# Side-chain changes in a minibinder against a Chishuiella GNAT protein

The target is an acetyltransferase (GNAT) domain-containing protein from Chishuiella.

Target sequence: MIKRISRKNLDLEKYSTCLASAINYRIYAEYWYLDTLVGENWACYVWNDYEAIMPICYAKKLGIKYIIQPIYCQQLGVFHAENFSKEVFHQFEKKLHRNLVRSYHFNEENTVMFSPKGKHRVNQVLDISKSYDETFTSYSRNRRNEVRKAKKSNYKVVKVDKLDNFFRINADYDYLKKDQLEHKLTQSIINLVGLNIINVFEIYTEDEVLLGCQLEMISNNRIYNFAFARNQSEKNQQCSAFIIDFLIEKSSDKNLLFDFEGSMVTSINQFFKGFGTEEKNYTNYSNFSF

Starting binder sequence: MDPVDSFVEYLRRNREKVKAMTVEEFLAEFLRSASPERREFYLEALSYLRLGIFLFKRGDRKLFRILERNFRKEYERWLRRRR

Folding the sequences together gives this model.
């Protein structure tokens, strides 16, 4: 039996236990992650005694509550064990469909295993459990050449615990200068860094010129390419390839899957593919728009 | 009859059209049927009209009543702005 439980009434220990043991774990579903993005404006469909969970996030417009997929939350869906049945998944899906759903993302495993209703969206992942040398060999020839060239430039990467440079160079992006939305997103990133969920790296030239800022998350054998702000005052087209290679190299030969947080923008998706990625589909469901 | 009541009545009188047409097709036809006076308000409230048509098509009576109440509040705000 599937019940909807408000965030306020959620048994966080049972929720977290179910998520941590799920075959399709995603950091985005951690209750503290969702709390950061949407406060208490979310609930969870729960099967039996937390044997499977489906978090859903809300927004409000025109006095009407509806389901949204938050920014910085690429995949949700039903989180479950290996033996989870298609019949129970479809019960979750029916519950979702009864809501007003502006946007909801079913994770890659839900997509492959249960084919939920919606449109496919693209992610790129790379198994980096091999040695770095083996992983580097799987890059395309052009990507290998770019990384080798960038390494000759003697760039410096510094791990920091502050976001001032990230926000300073990211302030050149007009899409983030919307009133309340920009403020909420900024505060969400600050809070996630404060919780030690996001690692912040700054990349400099030998002459200490800031080229960019890279944010990453690591949880449960998955490393996420969370965000990159490029210093647009500098010519640094190889900087993006260099910093991604840096993240891969430092985390190679560990039991990790590198999640590029893929893009529907063709050029960005092709950029990621140069690292020898495997393409994965997740599903976007929507039943209305404003 | 106020514009919100007129919209609700138009939906009730045209149930088969609502079922057969897309939300945008029905909206366009509704707007063409509206007096110029009412159309002035409706053009500033398109999101309410679209969601109202959508909820009516689904038969979601509970949410439709909530939307209707909020739509009427928006009309009251619109009237005050014109003073």
């Amino acid at each position: 039996m599937i019940k909807r439980i408000s965030r306020k009434n959620l048994d966080l220990e049972k929720y977290s236990t179910c998520l941590a043991s799920a075959i399709n774990y995603r950091i985005y579903a951690e209750y503290w992650y969702l709390d950061t993005l949407v406060g208490e404006n979310w609930a969870c469909y729960v099967w039996n005694d937390y044997e499977a969970i489906m978090p859903i996030c809300y927004a409000k417009k025109l006095g009407i509550k509806y389901i949204i997929q938050p920014i910085y939350c690429q995949q949700l869906g039903v989180f479950h064990a290996e033996n989870f049945s298609k019949e129970v998944f479809h019960q979750f899906e029916k519950k979702l469909h009864r809501n007003l759903v502006r946007s909801y993302h079913f994770n890659e495993e839900n997509t492959v295993m249960f084919s939920p209703k919606g449109k496919h969206r693209v992610n790129q992942v790379l198994d980096i459990s091999k040695s770095y040398d083996e992983t580097f060999t799987s890059y395309s020839r052009n990507r290998r050449n770019e990384v080798r060239k960038a390494k000759k430039s003697n760039y410096k990467v510094v791990k920091v615990d502050k976001l001032d440079n990230f926000f300073r160079i990211n302030a050149d992006y007009d899409y983030l200068k919307k009133d309340q939305l920009e403020h909420k997103l900024t505060q969400s990133i600050i809070n996630l860094v404060g919780l030690n969920i996001i690692n912040v790296f700054e990349i400099y030239t030998e002459d200490e010129v800031l080229l960019g800022c890279q944010l990453e998350m690591i949880s449960n054998n998955r490393i996420y390419n969370f965000a990159f702000a490029r210093n647009q005052s500098e010519k640094n087209q190889q900087c993006s390839a260099f910093i991604i290679d840096f993240l891969i190299e430092k985390s190679s030969d560990k039991n990790l899957l590198f999640d590029f947080e893929g893009s529907m923008v063709t050029s960005i998706n092709q950029f990621f593919k140069g690292f020898g990625t495997e393409e994965k589909n997740y599903t976007n469901y929507s039943n209305f728009s404003f | 009859m106020d514009p919100v009541d007129s919209f609700v009545e138009y939906l009730r009188r045209n149930r088969e059209k609502v079922k057969a047409m897309t939300v945008e097709e029905f909206l366009a036809e509704f707007l063409r049927s509206a007096s110029p006076e009412r159309r002035e308000f409706y053009l500033e409230a398109l999101s309410y009209l679209r969601l109202g048509i959508f909820l009516f098509k689904r038969g979601d009576r509970k949410l439709f009543r909530i939307l209707e109440r909020n739509f009427r509040k928006e009309y009251e705000r619109w009237l005050r702005r014109r003073r």

All structures are computed, and every effect on binding is predicted rather than measured.

## 1. Positions 58 and 70

Changing binder arginine 58 and asparagine 70 both to tyrosine gives a variant predicted to bind worse than the starting design, which remains the parent sequence. Originally, Arg58 in helix 3 and Asn70 in helix 4 hydrogen-bond to the backbone of target Arg98 and Leu62, respectively. The variant cannot be placed reliably on the target, and neither change can be blamed alone.

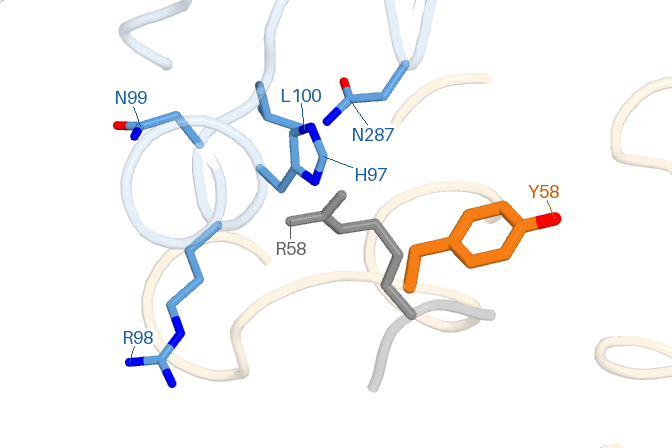
Arginine 58 (gray) to tyrosine (orange), with target residues including Arg98, Leu100 and Asn287 in blue. Throughout, dashed lines are the polar contacts of just the one model drawn; the description keeps to bonds found in a majority of the models.

## 2. Positions 48 and 54

With tyrosine 48 changed to glutamate and phenylalanine 54 to histidine, both in helix 3, the binder is predicted to bind better. Glu48 preserves contact with target Leu62 and adds a salt bridge to target Lys61, which also gains a hydrogen bond from binder Ser47. His54 still meets target Phe288 but gives up Leu100 and Asn287. Elsewhere, binder Arg50 reaches target Phe290, and binder Arg58 loses its hydrogen bond. The charge pairing plausibly helps, although its effect is not isolated. Both changes are carried forward.

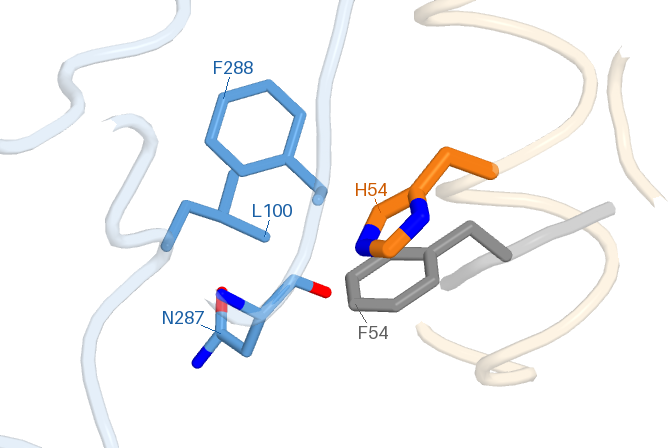
Phenylalanine 54 to histidine, with target Leu100, Asn287 and Phe288.

## 3. Position 74

Changing binder glutamate 74 to glutamine leaves predicted binding about the same. Either side chain only grazes target Leu62 from helix 4, so the charge here appears to matter little. The parent sequence keeps glutamate.

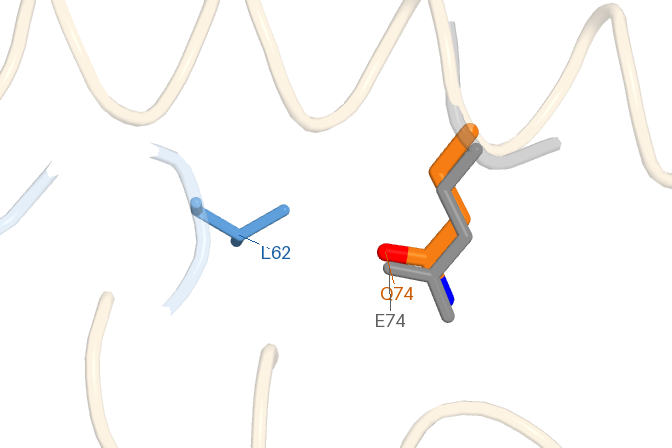
Glutamate 74 to glutamine, with target Leu62.

## 4. Positions 54 and 70

A variant changing histidine 54 to tryptophan and asparagine 70 to serine is predicted to bind far worse and is discarded. In the parent sequence, His54 rests against target Phe288, while Asn70 touches target Leu62 and hydrogen-bonds to its backbone. No dependable arrangement emerges for the variant. Tryptophan may be too bulky, or serine too short to reach the backbone, but the two effects cannot be separated.

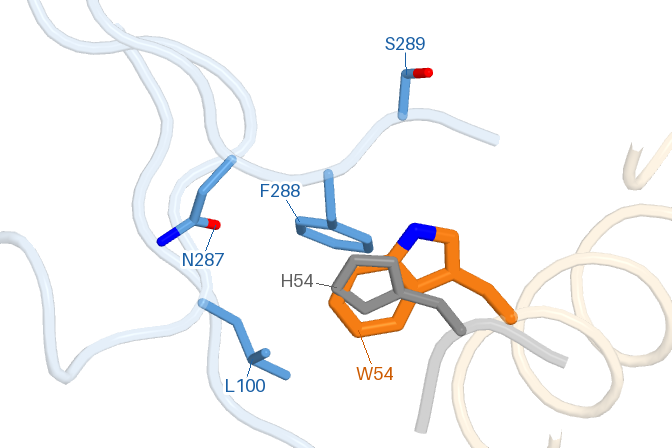
Histidine 54 to tryptophan, with target Leu100, Asn287, Phe288 and Ser289.

## 5. Position 55

After a change of leucine 55 to phenylalanine in helix 3, the binder is predicted to bind far worse. Leu55 nestles against target Ile64 and Leu100, whereas the variant's placement is uncertain. Both side chains are hydrophobic, which suggests a problem of shape: a rigid ring may not fit where leucine does. Leu55 stays.

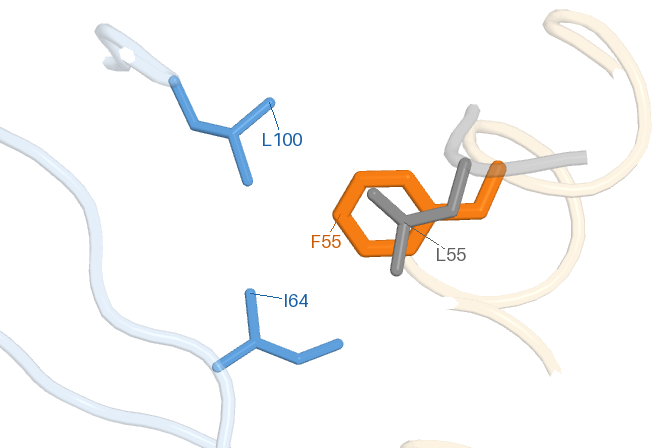
Leucine 55 to phenylalanine, with target Ile64 and Leu100.

## 6. Position 48

Changing binder glutamate 48 to leucine makes predicted binding far worse, so the parent sequence stands. Glu48 pairs with target Lys61 and contacts target Leu62. Leucine cannot form that salt bridge, and the variant has no well-defined binding mode. Lost charge may be only part of the reason, since the starting design forms an interface with a neutral tyrosine here.

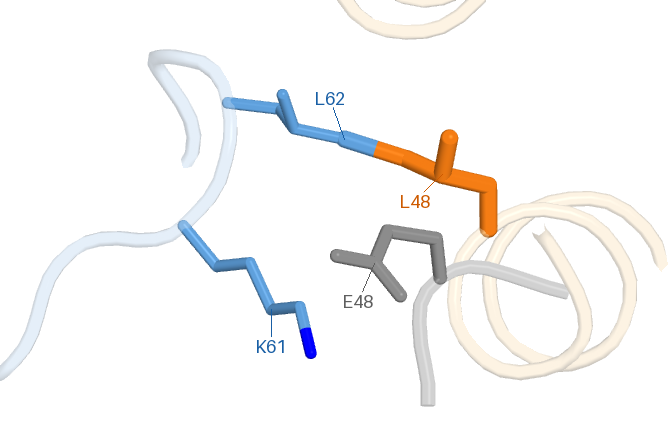
Glutamate 48 to leucine, with target Lys61 and Leu62.

## 7. Position 74

Shortening binder glutamate 74 to aspartate has no clear effect on predicted binding and is not adopted. Contact with target Leu62 is marginal before and after, consistent with a peripheral position where exact reach is unimportant.

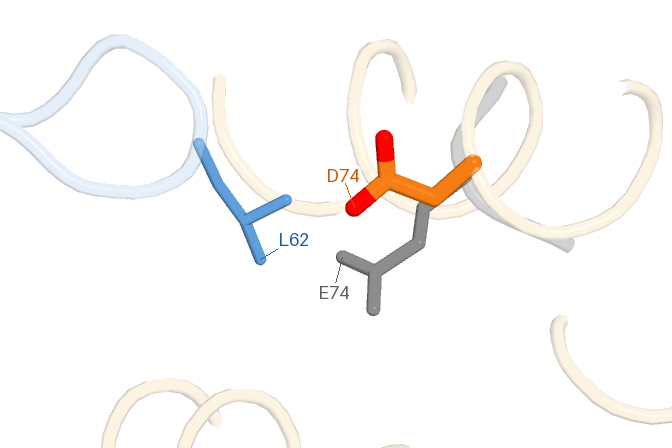
Glutamate 74 to aspartate, with target Leu62.

## 8. Positions 9 and 70

Together, glutamate 9 to aspartate and asparagine 70 to glutamate yield a binder predicted to bind worse, and neither is kept. Position 9, in helix 1, has no consistent target contact in either form. Glu70 still touches target Leu62 but loses the backbone hydrogen bond, and binder Leu51 and Leu55 lose contact with target Ile64. Position 70 is the likelier cause, perhaps because an amide can donate a hydrogen bond and a carboxylate cannot.

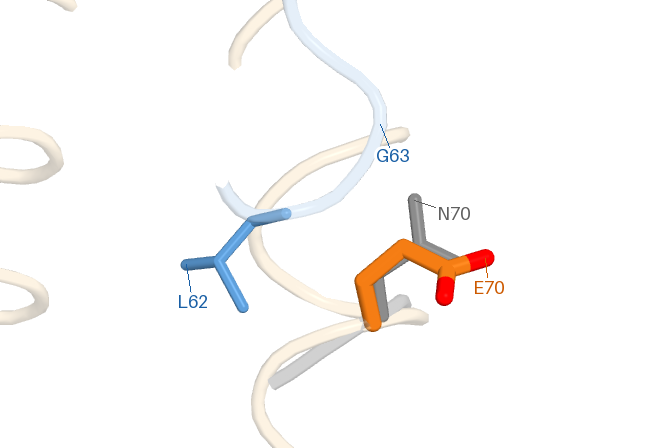
Asparagine 70 to glutamate, with target Leu62 and Gly63.

## 9. Position 54

The variant changing histidine 54 to methionine is predicted to bind better and becomes the parent sequence. Met54 retains contact with target Phe288 and extends to Ser289. Binder Leu55 and Arg58 also reach target Phe288, and Arg58 hydrogen-bonds to the backbone of target Asn287. A flexible, nonpolar side chain may let helix 3 settle against this loop, outweighing losses that include the hydrogen bond from binder Ser47 to target Lys61.

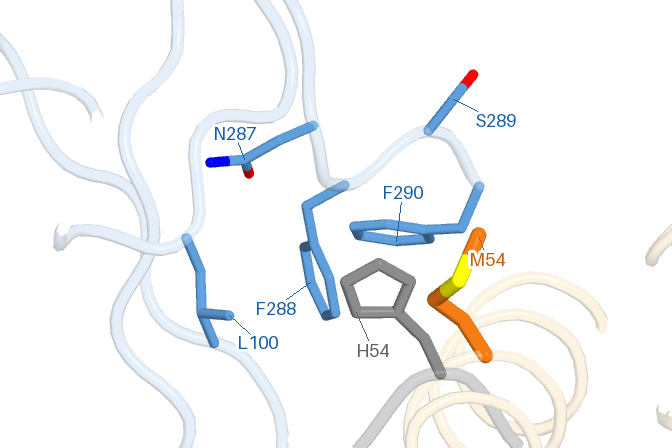
Histidine 54 to methionine, with target Leu100 and Asn287 through Phe290.

## 10. Position 48

When glutamate 48 is changed to isoleucine, the binder is predicted to bind far worse. Glu48 lies against target Lys61 and Leu62 and pairs with the lysine's charge, while the variant's contacts cannot be assigned reliably. As with leucine, a purely hydrocarbon side chain seems poorly suited beside this lysine. Glu48 is retained.

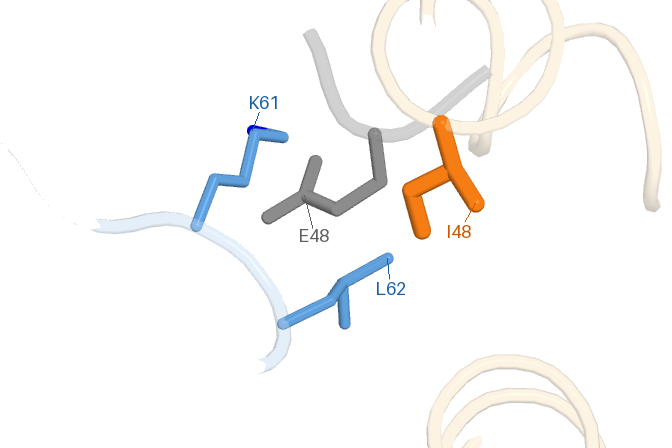
Glutamate 48 to isoleucine, with target Lys61 and Leu62.

## 11. Position 58

Changing arginine 58 to valine produces a binder predicted to bind better. Val58 gives up the hydrogen bond to the backbone of target Asn287, keeps contact with target Phe288 and adds Leu100. Binder Ser47 regains its hydrogen bond to target Lys61, and binder Leu51 and Met54 reach target Leu62 and Phe290, respectively. A compact nonpolar group apparently suits this hydrophobic patch more than a long, charged one. Val58 joins the parent sequence.

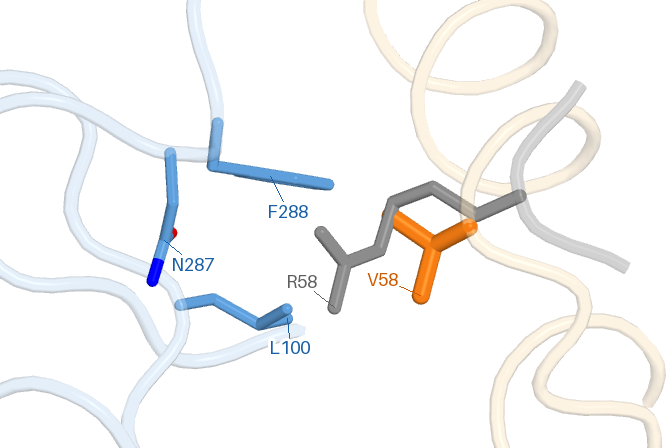
Arginine 58 to valine, with target Leu100, Asn287 and Phe288.

## 12. Positions 71 and 74

With phenylalanine 71 changed to tyrosine and glutamate 74 to serine, predicted binding is far worse, and both changes are dropped. Binder Phe71 leans on target Leu62 from helix 4, while Glu74 only brushes it. The variant's complex is too uncertain to interpret. Earlier tolerance at position 74 points toward tyrosine's hydroxyl as a mismatch for a nonpolar contact, though serine may contribute.

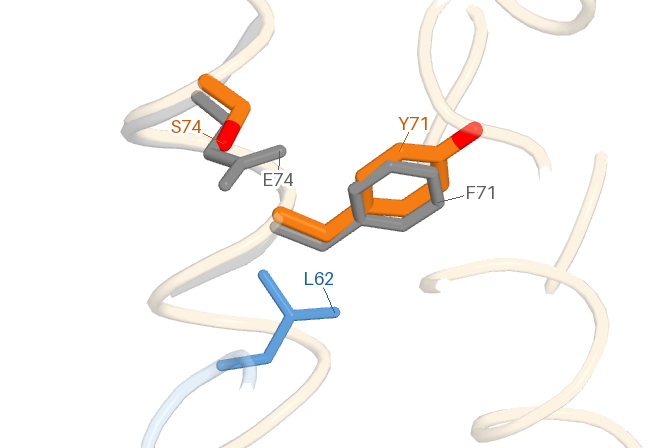
Phenylalanine 71 to tyrosine and glutamate 74 to serine, superimposed on the parent's pose, with target Leu62.

## 13. Positions 23 and 70

Combining valine 23 to lysine with asparagine 70 to aspartate gives a binder predicted to bind far worse. Val23, in helix 2, scarcely reaches target Ser289, whereas Asn70 hydrogen-bonds to the backbone of target Leu62. The variant finds no convincing placement. Losing the amide donor would fit the other results at position 70, but the added lysine could also matter. The parent sequence is unchanged.

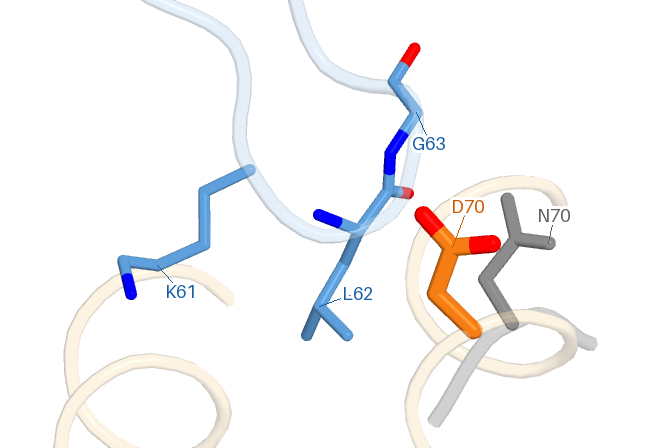
Asparagine 70 to aspartate, superimposed on the parent's pose, with target Lys61, Leu62 and Gly63.

## 14. Position 50

Changed from arginine 50 to methionine in helix 3, the binder is predicted to bind far worse, so Arg50 stays. Arginine lies against target Phe290, but methionine meets target Arg102 and Phe288 as the binder shifts. Binder Thr22 and Val23 gain contacts, while Ser47 loses its hydrogen bond to target Lys61, and binder Leu51 separates from target Leu62 and Phe290. The new contacts apparently fail to compensate for this displacement.

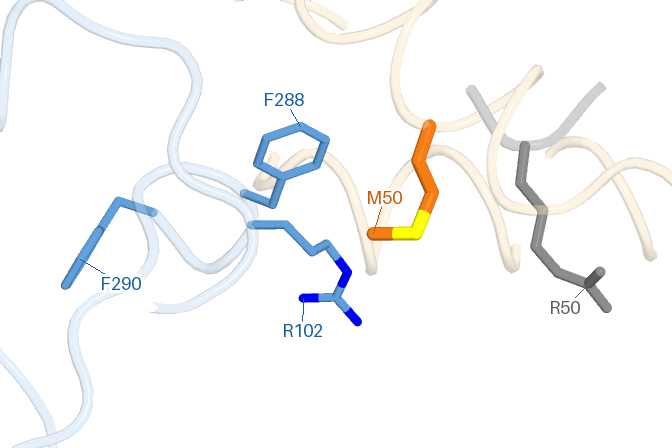
Arginine 50 to methionine, with target Arg102, Phe288 and Phe290.

## Final design and target preferences

The best design is variant 11, predicted to bind far better than the start. It carries tyrosine 48 to glutamate, phenylalanine 54 to methionine (by way of histidine) and arginine 58 to valine.

Final binder sequence: MDPVDSFVEYLRRNREKVKAMTVEEFLAEFLRSASPERREFYLEALSELRLGIMLFKVGDRKLFRILERNFRKEYERWLRRRR

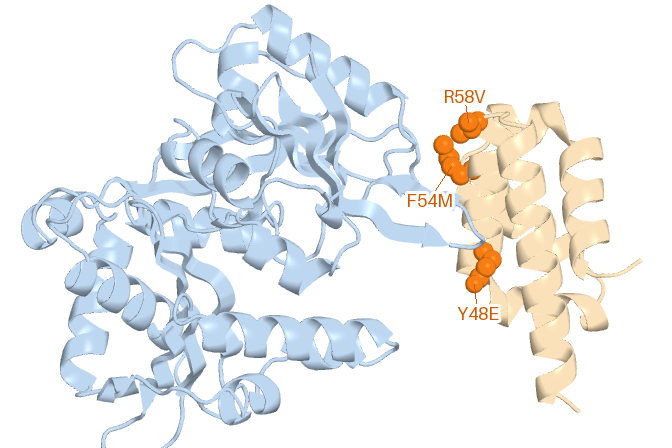
The final complex, with the target pale blue, the binder pale orange and side chains that differ from the start as orange spheres.

The predictions favor a largely nonpolar face on binder helices 3 and 4, covering target Leu62, Ile64, Leu100, Phe288 and Phe290. On the binder, that means flexible methionine at 54, leucine at 55 and compact valine at 58. Leu51, Leu63, Ile66 and Leu67, which are never varied, complete the face with Phe71. The favored polar residues are Glu48 and Ser47 beside target Lys61, Asn70 at the backbone of target Leu62, and Arg50 against target Phe290. Binder position 74 tolerates glutamine or aspartate without benefit.

The predictions disfavor leucine or isoleucine at binder position 48, methionine at 50 and phenylalanine at 55. Replacing Asn70, or introducing Trp54, Tyr58 or Tyr71, also looks unfavorable, although that evidence comes only from paired changes.